Student: How does a small helical binder grip a site where greasy side chains lie beside polar and charged ones? It has to cover the first kind without stranding the second away from water. The target is a DNA-binding response regulator from Pseudomonadota.

Target sequence: MKTIRIISADDHAIVRSGLKQLMSTTADIAVVGEAANGAEVMSIVRRIPADLLLLDLSLPGIHGSDLIRRLRSEHTGLPIVILSMHNEKDVVTRMLRAGAAGYVTKDAEPETLFAAIRKVAHGGRYIEPALADELVFDMQSSTKLAHAQLSDREMQVLQLIASGRSNGDIGHLLCLSAKTVSTHKTRMLQKLHLKTTADLVRYAIANGLADHLSRPPLAAGESAESDEADLPPATATLQGELPLAPRV

Starting minibinder: EDEDEEEEEEELLEDYERAYEEVRSGERSPSDAIDEFFERLKRYKDRNRRLFRFLAFIFRYLFRKLQ

Co-folded model of the target and the binder:
Amino acid sequence: MKTIRIISADDHAIVRSGLKQLMSTTADIAVVGEAANGAEVMSIVRRIPADLLLLDLSLPGIHGSDLIRRLRSEHTGLPIVILSMHNEKDVVTRMLRAGAAGYVTKDAEPETLFAAIRKVAHGGRYIEPALADELVFDMQSSTKLAHAQLSDREMQVLQLIASGRSNGDIGHLLCLSAKTVSTHKTRMLQKLHLKTTADLVRYAIANGLADHLSRPPLAAGESAESDEADLPPATATLQGELPLAPRV
Amino acid sequence: EDEDEEEEEEELLEDYERAYEEVRSGERSPSDAIDEFFERLKRYKDRNRRLFRFLAFIFRYLFRKLQ
């Protein structure tokens, strides 16, 4: 049977020892290397063959998303599972966007950690179900990149479509003919890989691009999140209780 | 960053290794070792809640496996 070889990175020796003993209770997972800081992680992944890196976020030195990006660029075949006390949506999202293949909180049962390691070592991705539900509404980042390709005029048209304006209304507001508005709409559909105006509205709402008449102009720091007024505030980050800033 | 905290972690690791070996060798019952080790682990709780919670999950699992 092939053993999954992991490198364990955490700045606490008792944590690394506990993880090593935990893995020794399995027949198929072994710790083959340990690191206590970001520089040691970079060194050991070059020297020791491994199937997976188990990475804590609070390492001294280079750490977090910067470390993950560096490792992914230099070692594209080494999947990374984050094991962390942090379960805040913004933290999890940033680590996954940086290239982590999995995220497990440290308060999960050991069996959850084993399952994550096994799934990721075999080419899959792992995130705890509770976090996955929250992230589905935020994991449209590839579509954000898509709308970054829109011209300024196309963005103006998209925002007005999302606010419920007709092509005629948009034309009057932007001093364009209805035909020109229609041309911008067609180009947007192509750039966003969408087929209908309803798709554009759903896209704009999902990406925080809808403009609401009832909202006053806001300071720069609140522009994109001003649309969070309704029943499911999927991004609690709009309430100013982001746990990320004070913990780092 | 606190040298006293690092020393306490090392002592806790040594205590764990001793307790684990005593249970493994049959010198001590698992329930007695669990109770004593977790009382020591609780002393570190107020200093590092993250460390306590994580170690409690790992060590509870490890002691269960010795039964």

Tutor: The site combines helical target residues, such as I14, V15, Q21 and L22, with loops carrying H12, M85 and the acidic D107 and E109. The binder meets it with helices 1 and 3. Every structure and outcome here is a model's prediction, plausible but not checked by measurement.

Student: Each trial alters the working design, the best so far. What does the binder substitution Y16S do to complex formation?

Tutor: It is predicted to be disfavoured. Y16, in helix 1, lies against the target's Q21 and hydrogen bonds to it. With serine, the model finds no reliable placement for the binder. Serine keeps a hydroxyl but lacks the ring, so it probably cannot reach or cover Q21. We keep tyrosine.

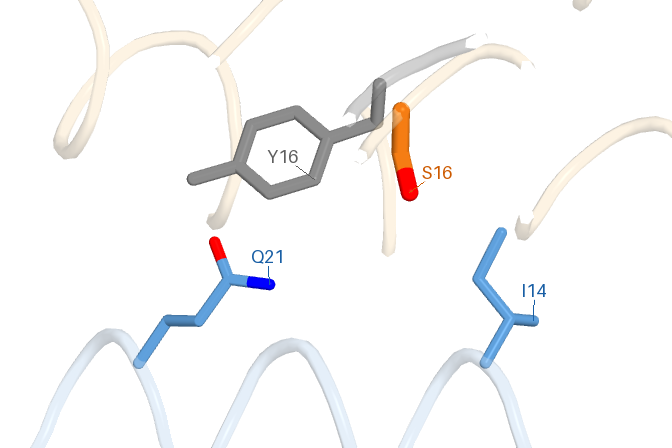
Y16S near the target's I14 and Q21, with the old side chain gray, the new one orange and target residues blue. In every panel, a dashed line is a polar contact in that particular model; a bond that most other predictions lack is treated as absent in the text.

Student: How is binding affected by R50W?

Tutor: It isn't, really, by this prediction. R50, in helix 3, rests on the target's M85. Tryptophan adds H12 and K106, while the binder's F57 picks up A108, E109 and P110. The wider contact brings no clear benefit, so R50 stays.

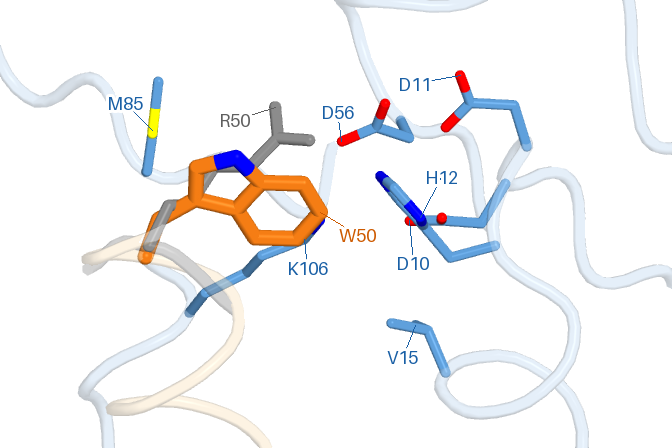
R50W with target residues including H12, M85 and K106.

Student: True or false: the L62F variant binds less tightly than the working design.

Tutor: True, it is predicted to bind less tightly. L62, in helix 3, sits against the target's Q21, and phenylalanine leaves the binding arrangement uncertain. Both are hydrophobic, so the rigid, wider ring may simply fit poorly against the target helix. Leucine is retained.

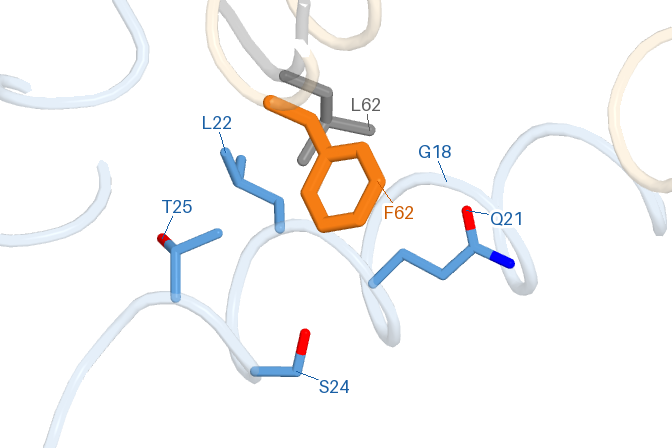
L62F beside the target's G18, Q21, L22 and T25.

Student: What do you predict for E17D+Y61L+R64Y?

Tutor: Complex formation is predicted to be disfavoured, and no dependable pose emerges. The binder's E17, in helix 1, only grazes S17 and Q21, as R64 in helix 3 does E109 and E111. Y61, also in helix 3, spreads across the target's L22, T25, P110, E111 and F114. Losing that ring is the natural suspect, but the substitutions came together and none can be singled out. All are dropped.

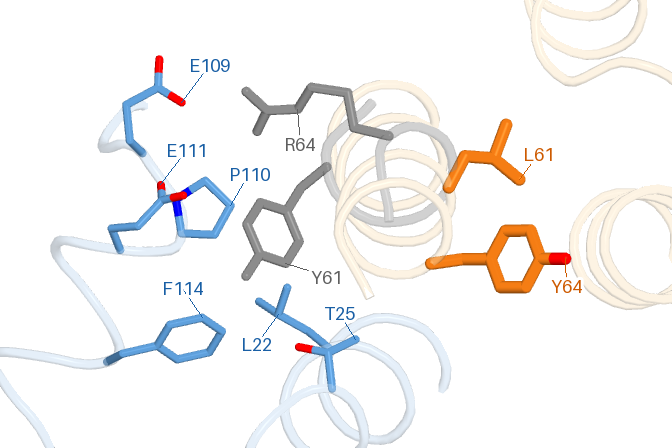
Y61L and R64Y, with the variant laid onto the earlier pose, near the target's L22, T25, E109, P110, E111 and F114.

Student: And how does binding respond to E1P?

Tutor: Positively, with a large predicted gain. E1, in the binder's opening loop, has no lasting contact, whereas proline settles against the target's D11 and H12. In helix 3, K65 gains contact with T25 and I58 loses L22. Proline removes a negative charge that D11 could repel and supplies a compact, rigid ring, and either might help. E1P enters the working design.

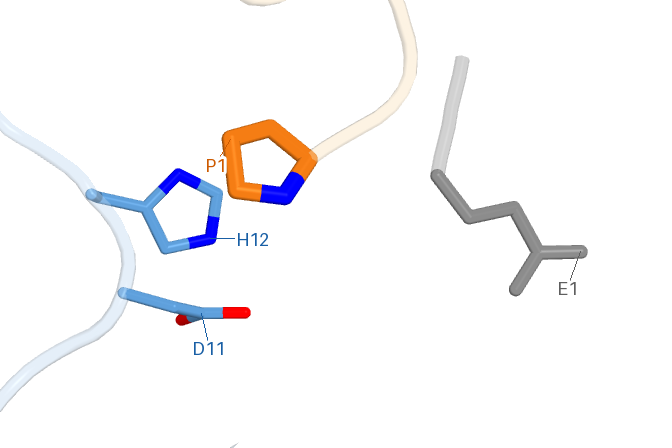
E1P by the target's D11 and H12, with the old binder laid onto the new pose.

Student: True or false: L13F+N48D+Y61R weakens binding.

Tutor: True, it is predicted to bind far less tightly, with no credible pose. L13, in helix 1, had touched the target's I14 and S17, and the loop residue N48 had just brushed M85. Arginine at 61 would bring a charge to the largely nonpolar patch of L22, P110 and F114. That seems costly, though the other substitutions may contribute. We discard the set.

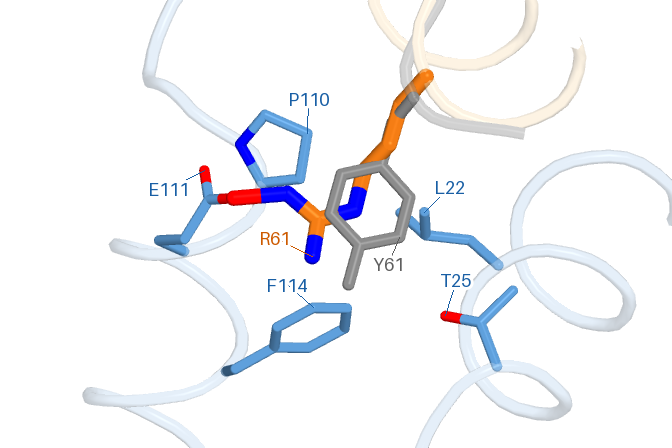
Y61R among the target's L22, T25, P110, E111 and F114.

Student: Predict the outcome of Y61V alone.

Tutor: Complex formation is predicted to be strongly disfavoured, and the binder no longer finds a convincing position. This time position 61 is isolated. Valine is hydrophobic but short, and probably cannot span from the target's L22 and T25 to P110 and F114 as tyrosine does. Y61 stays.

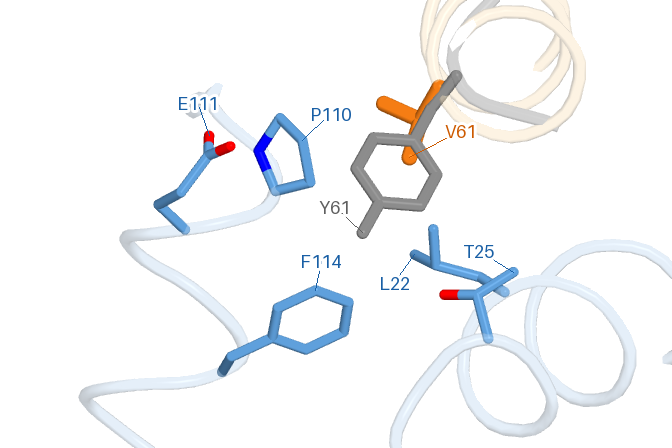
Y61V facing the target's L22, T25, P110, E111 and F114.

Student: What happens to binding with F59M?

Tutor: It suffers badly in the prediction. F59, in helix 3, presses on the target's I14, while methionine holds no consistent contact. The binder's L13 gains A13 and Y16 gains I14 and G18, but P1 leaves D11 and H12, and E9 loses I14. The stiff ring may brace this part of the interface in a way a flexible chain cannot. We keep F59.

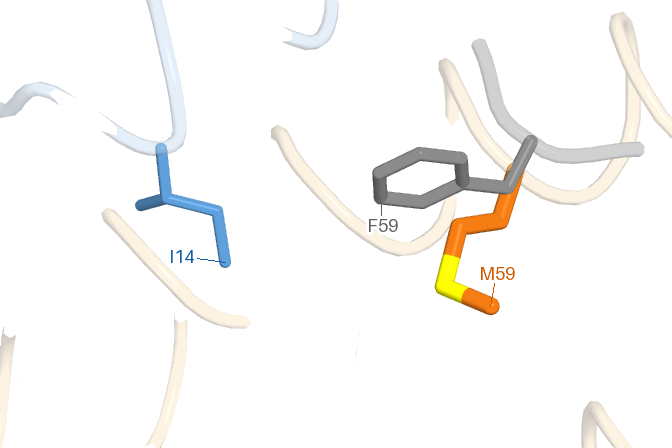
F59M next to the target's I14.

Student: True or false: the L55F+I58K+F59W variant binds less tightly.

Tutor: True, and the predicted loss is large, leaving no trustworthy pose. These helix 3 residues form a hydrophobic face: L55 on the target's I14 and V15, I58 on G18, and F59 on I14. Larger rings could crowd it and lysine could bury a charge, but this trial cannot separate those effects. None is kept.

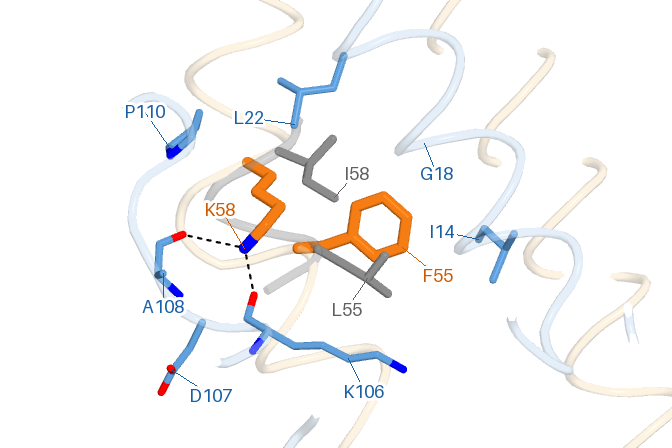
I58K and L55F with target residues including I14, G18, L22 and K106.

Student: What is the outlook for complex formation with L13W?

Tutor: It is predicted to be strongly favoured. Leucine touches the target's I14 and S17, while tryptophan lies over S17 and G18. Glycine has no side chain, so it plausibly leaves a shallow spot that suits a broad, flat ring. The binder's Y16 loses its hydrogen bond to Q21, which suggests that bond is dispensable here. L13W is carried forward.

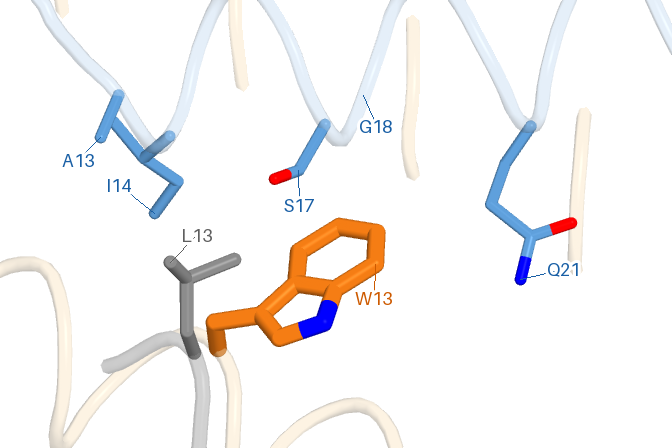
L13W along the target's A13, I14, S17, G18 and Q21.

Student: With W13 in place, how is binding affected by Y61V?

Tutor: Negatively, by a wide predicted margin. There is a pose now, but it shifts. Valine keeps the target's L22 and P110 and gives up T25, E111 and F114. That supports the idea that this position needs reach, even with tryptophan in helix 1. Tyrosine remains.

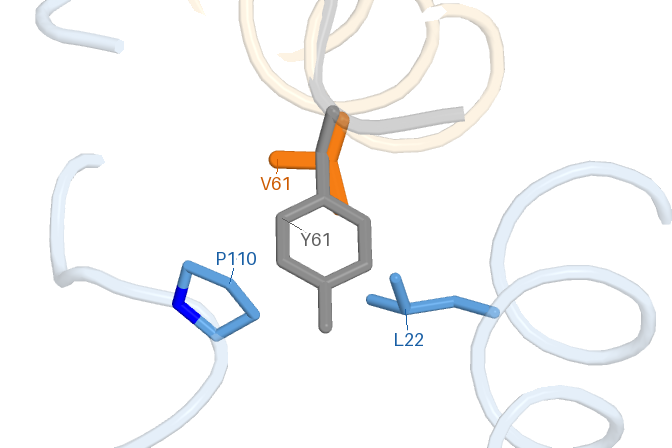
Y61V near the target's L22 and P110, with the old binder laid onto the new pose.

Student: True or false: E6D loosens binding.

Tutor: True, it is predicted to bind less tightly. Neither side chain at this helix 1 position makes lasting contact with the target. The binder's E9 gains hydrogen bonds to the backbone of A13 and I14, but P1 loses D11 and H12. Aspartate suits helices less well than glutamate, so it may disturb the start of the chain and displace the proline. E6 stays.

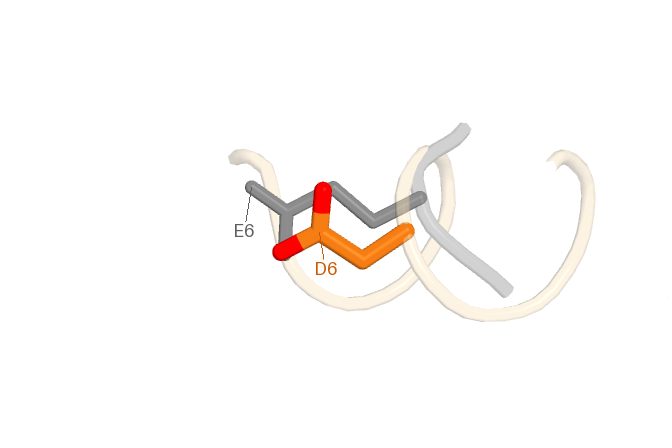
E6D, with no target residue close enough to be drawn.

Student: Predict the effect of R50Y.

Tutor: It is predicted to leave complex formation about unchanged. In this working design, R50 touches the target's M85 and hydrogen bonds to its backbone. Tyrosine keeps the touch and loses the bond. Taken with R50W, this suggests that several large side chains can cover M85 about equally well. We keep arginine.

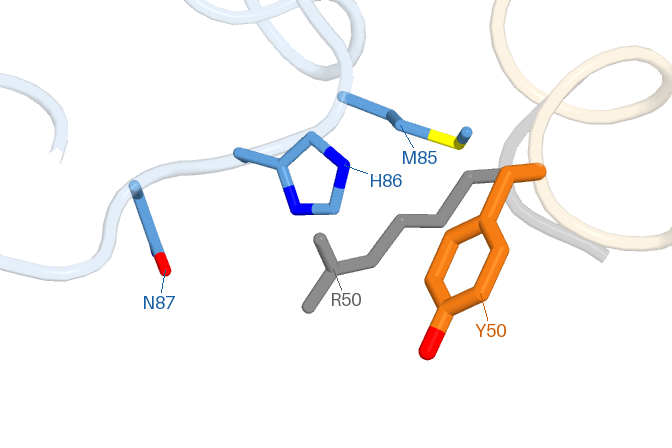
R50Y beside the target's M85, H86 and N87.

Student: How about binding with R64I?

Tutor: It is hardly affected in the model. R64 now forms a salt bridge with the target's E111, and isoleucine makes no stable contact. The ion pair may be worth little because water competes for both charges. With no gain, R64 remains.

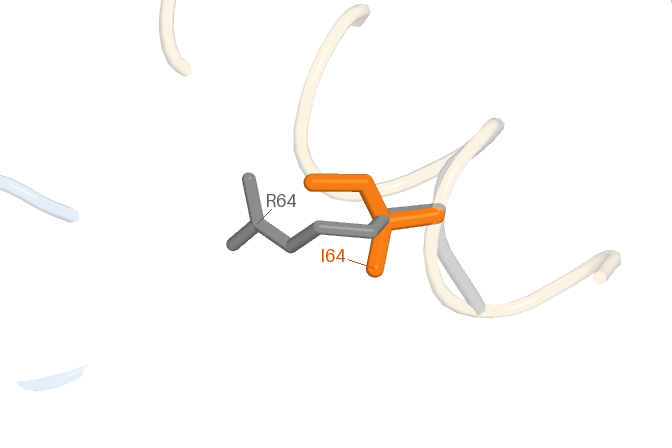
R64I, with the old binder laid onto the new pose and no target residue near enough to be drawn.

Student: True or false: E10R+F52Y+F57R binds less tightly than the working design.

Tutor: False; it is predicted to bind more tightly. Positions 10, in helix 1, and 52, in helix 3, have no regular target contact before or after. F57, in helix 3, lies against the target's D107 and E109. Arginine keeps those contacts, reaches P110, hydrogen bonds to the D107 backbone and forms a salt bridge with E109. The binder's E9 also gains a hydrogen bond to the A13 backbone. A positive side chain suits that acidic loop, making F57R the likeliest contributor, though it is never tested alone. All three are adopted.

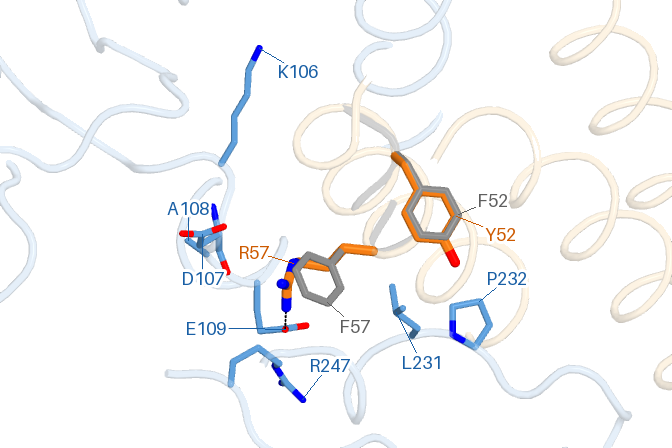
F57R and F52Y, with the old binder laid onto the new pose and target residues including K106, D107, A108 and E109.

Student: Which design comes out best overall?

Tutor: The one carrying E1P+E10R+L13W+F52Y+F57R. It is predicted to bind far better than the starting design, and the model is confident of its interface.

Final sequence: PDEDEEEEERELWEDYERAYEEVRSGERSPSDAIDEFFERLKRYKDRNRRLYRFLARIFRYLFRKLQ

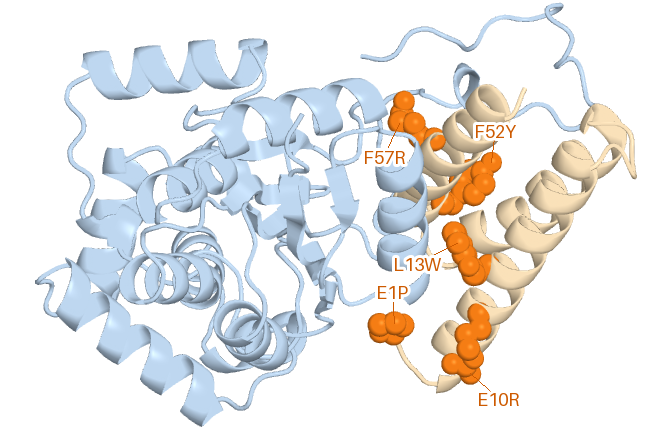
The whole final complex, with the target pale blue, the binder pale orange and side chains that differ from the start as orange spheres.

Student: So what does this target want from a binder?

Tutor: The predictions favour a fitted hydrophobic face with rings in particular places. Binder Y61 spans the target's L22, T25, P110 and F114, F59 meets I14, W13 covers S17 and G18, and Y16 and L62 lie against Q21. F54, L55 and I58 complete that face along V15, I14 and G18, though none is tested singly.

Around it, they favour proline at binder position 1, beside the target's D11 and H12, and probably arginine at 57, against the acidic loop. E9 supplies hydrogen bonds to H12 and the A13 backbone. Positions 50 and 64 tolerate the replacements tried, without gain.

They argue against shrinking binder positions 16 or 61, trading the ring at 59 for methionine, enlarging 62 to phenylalanine, or putting aspartate at 6. Charges within the hydrophobic face also look risky, although that evidence comes only from combined substitutions.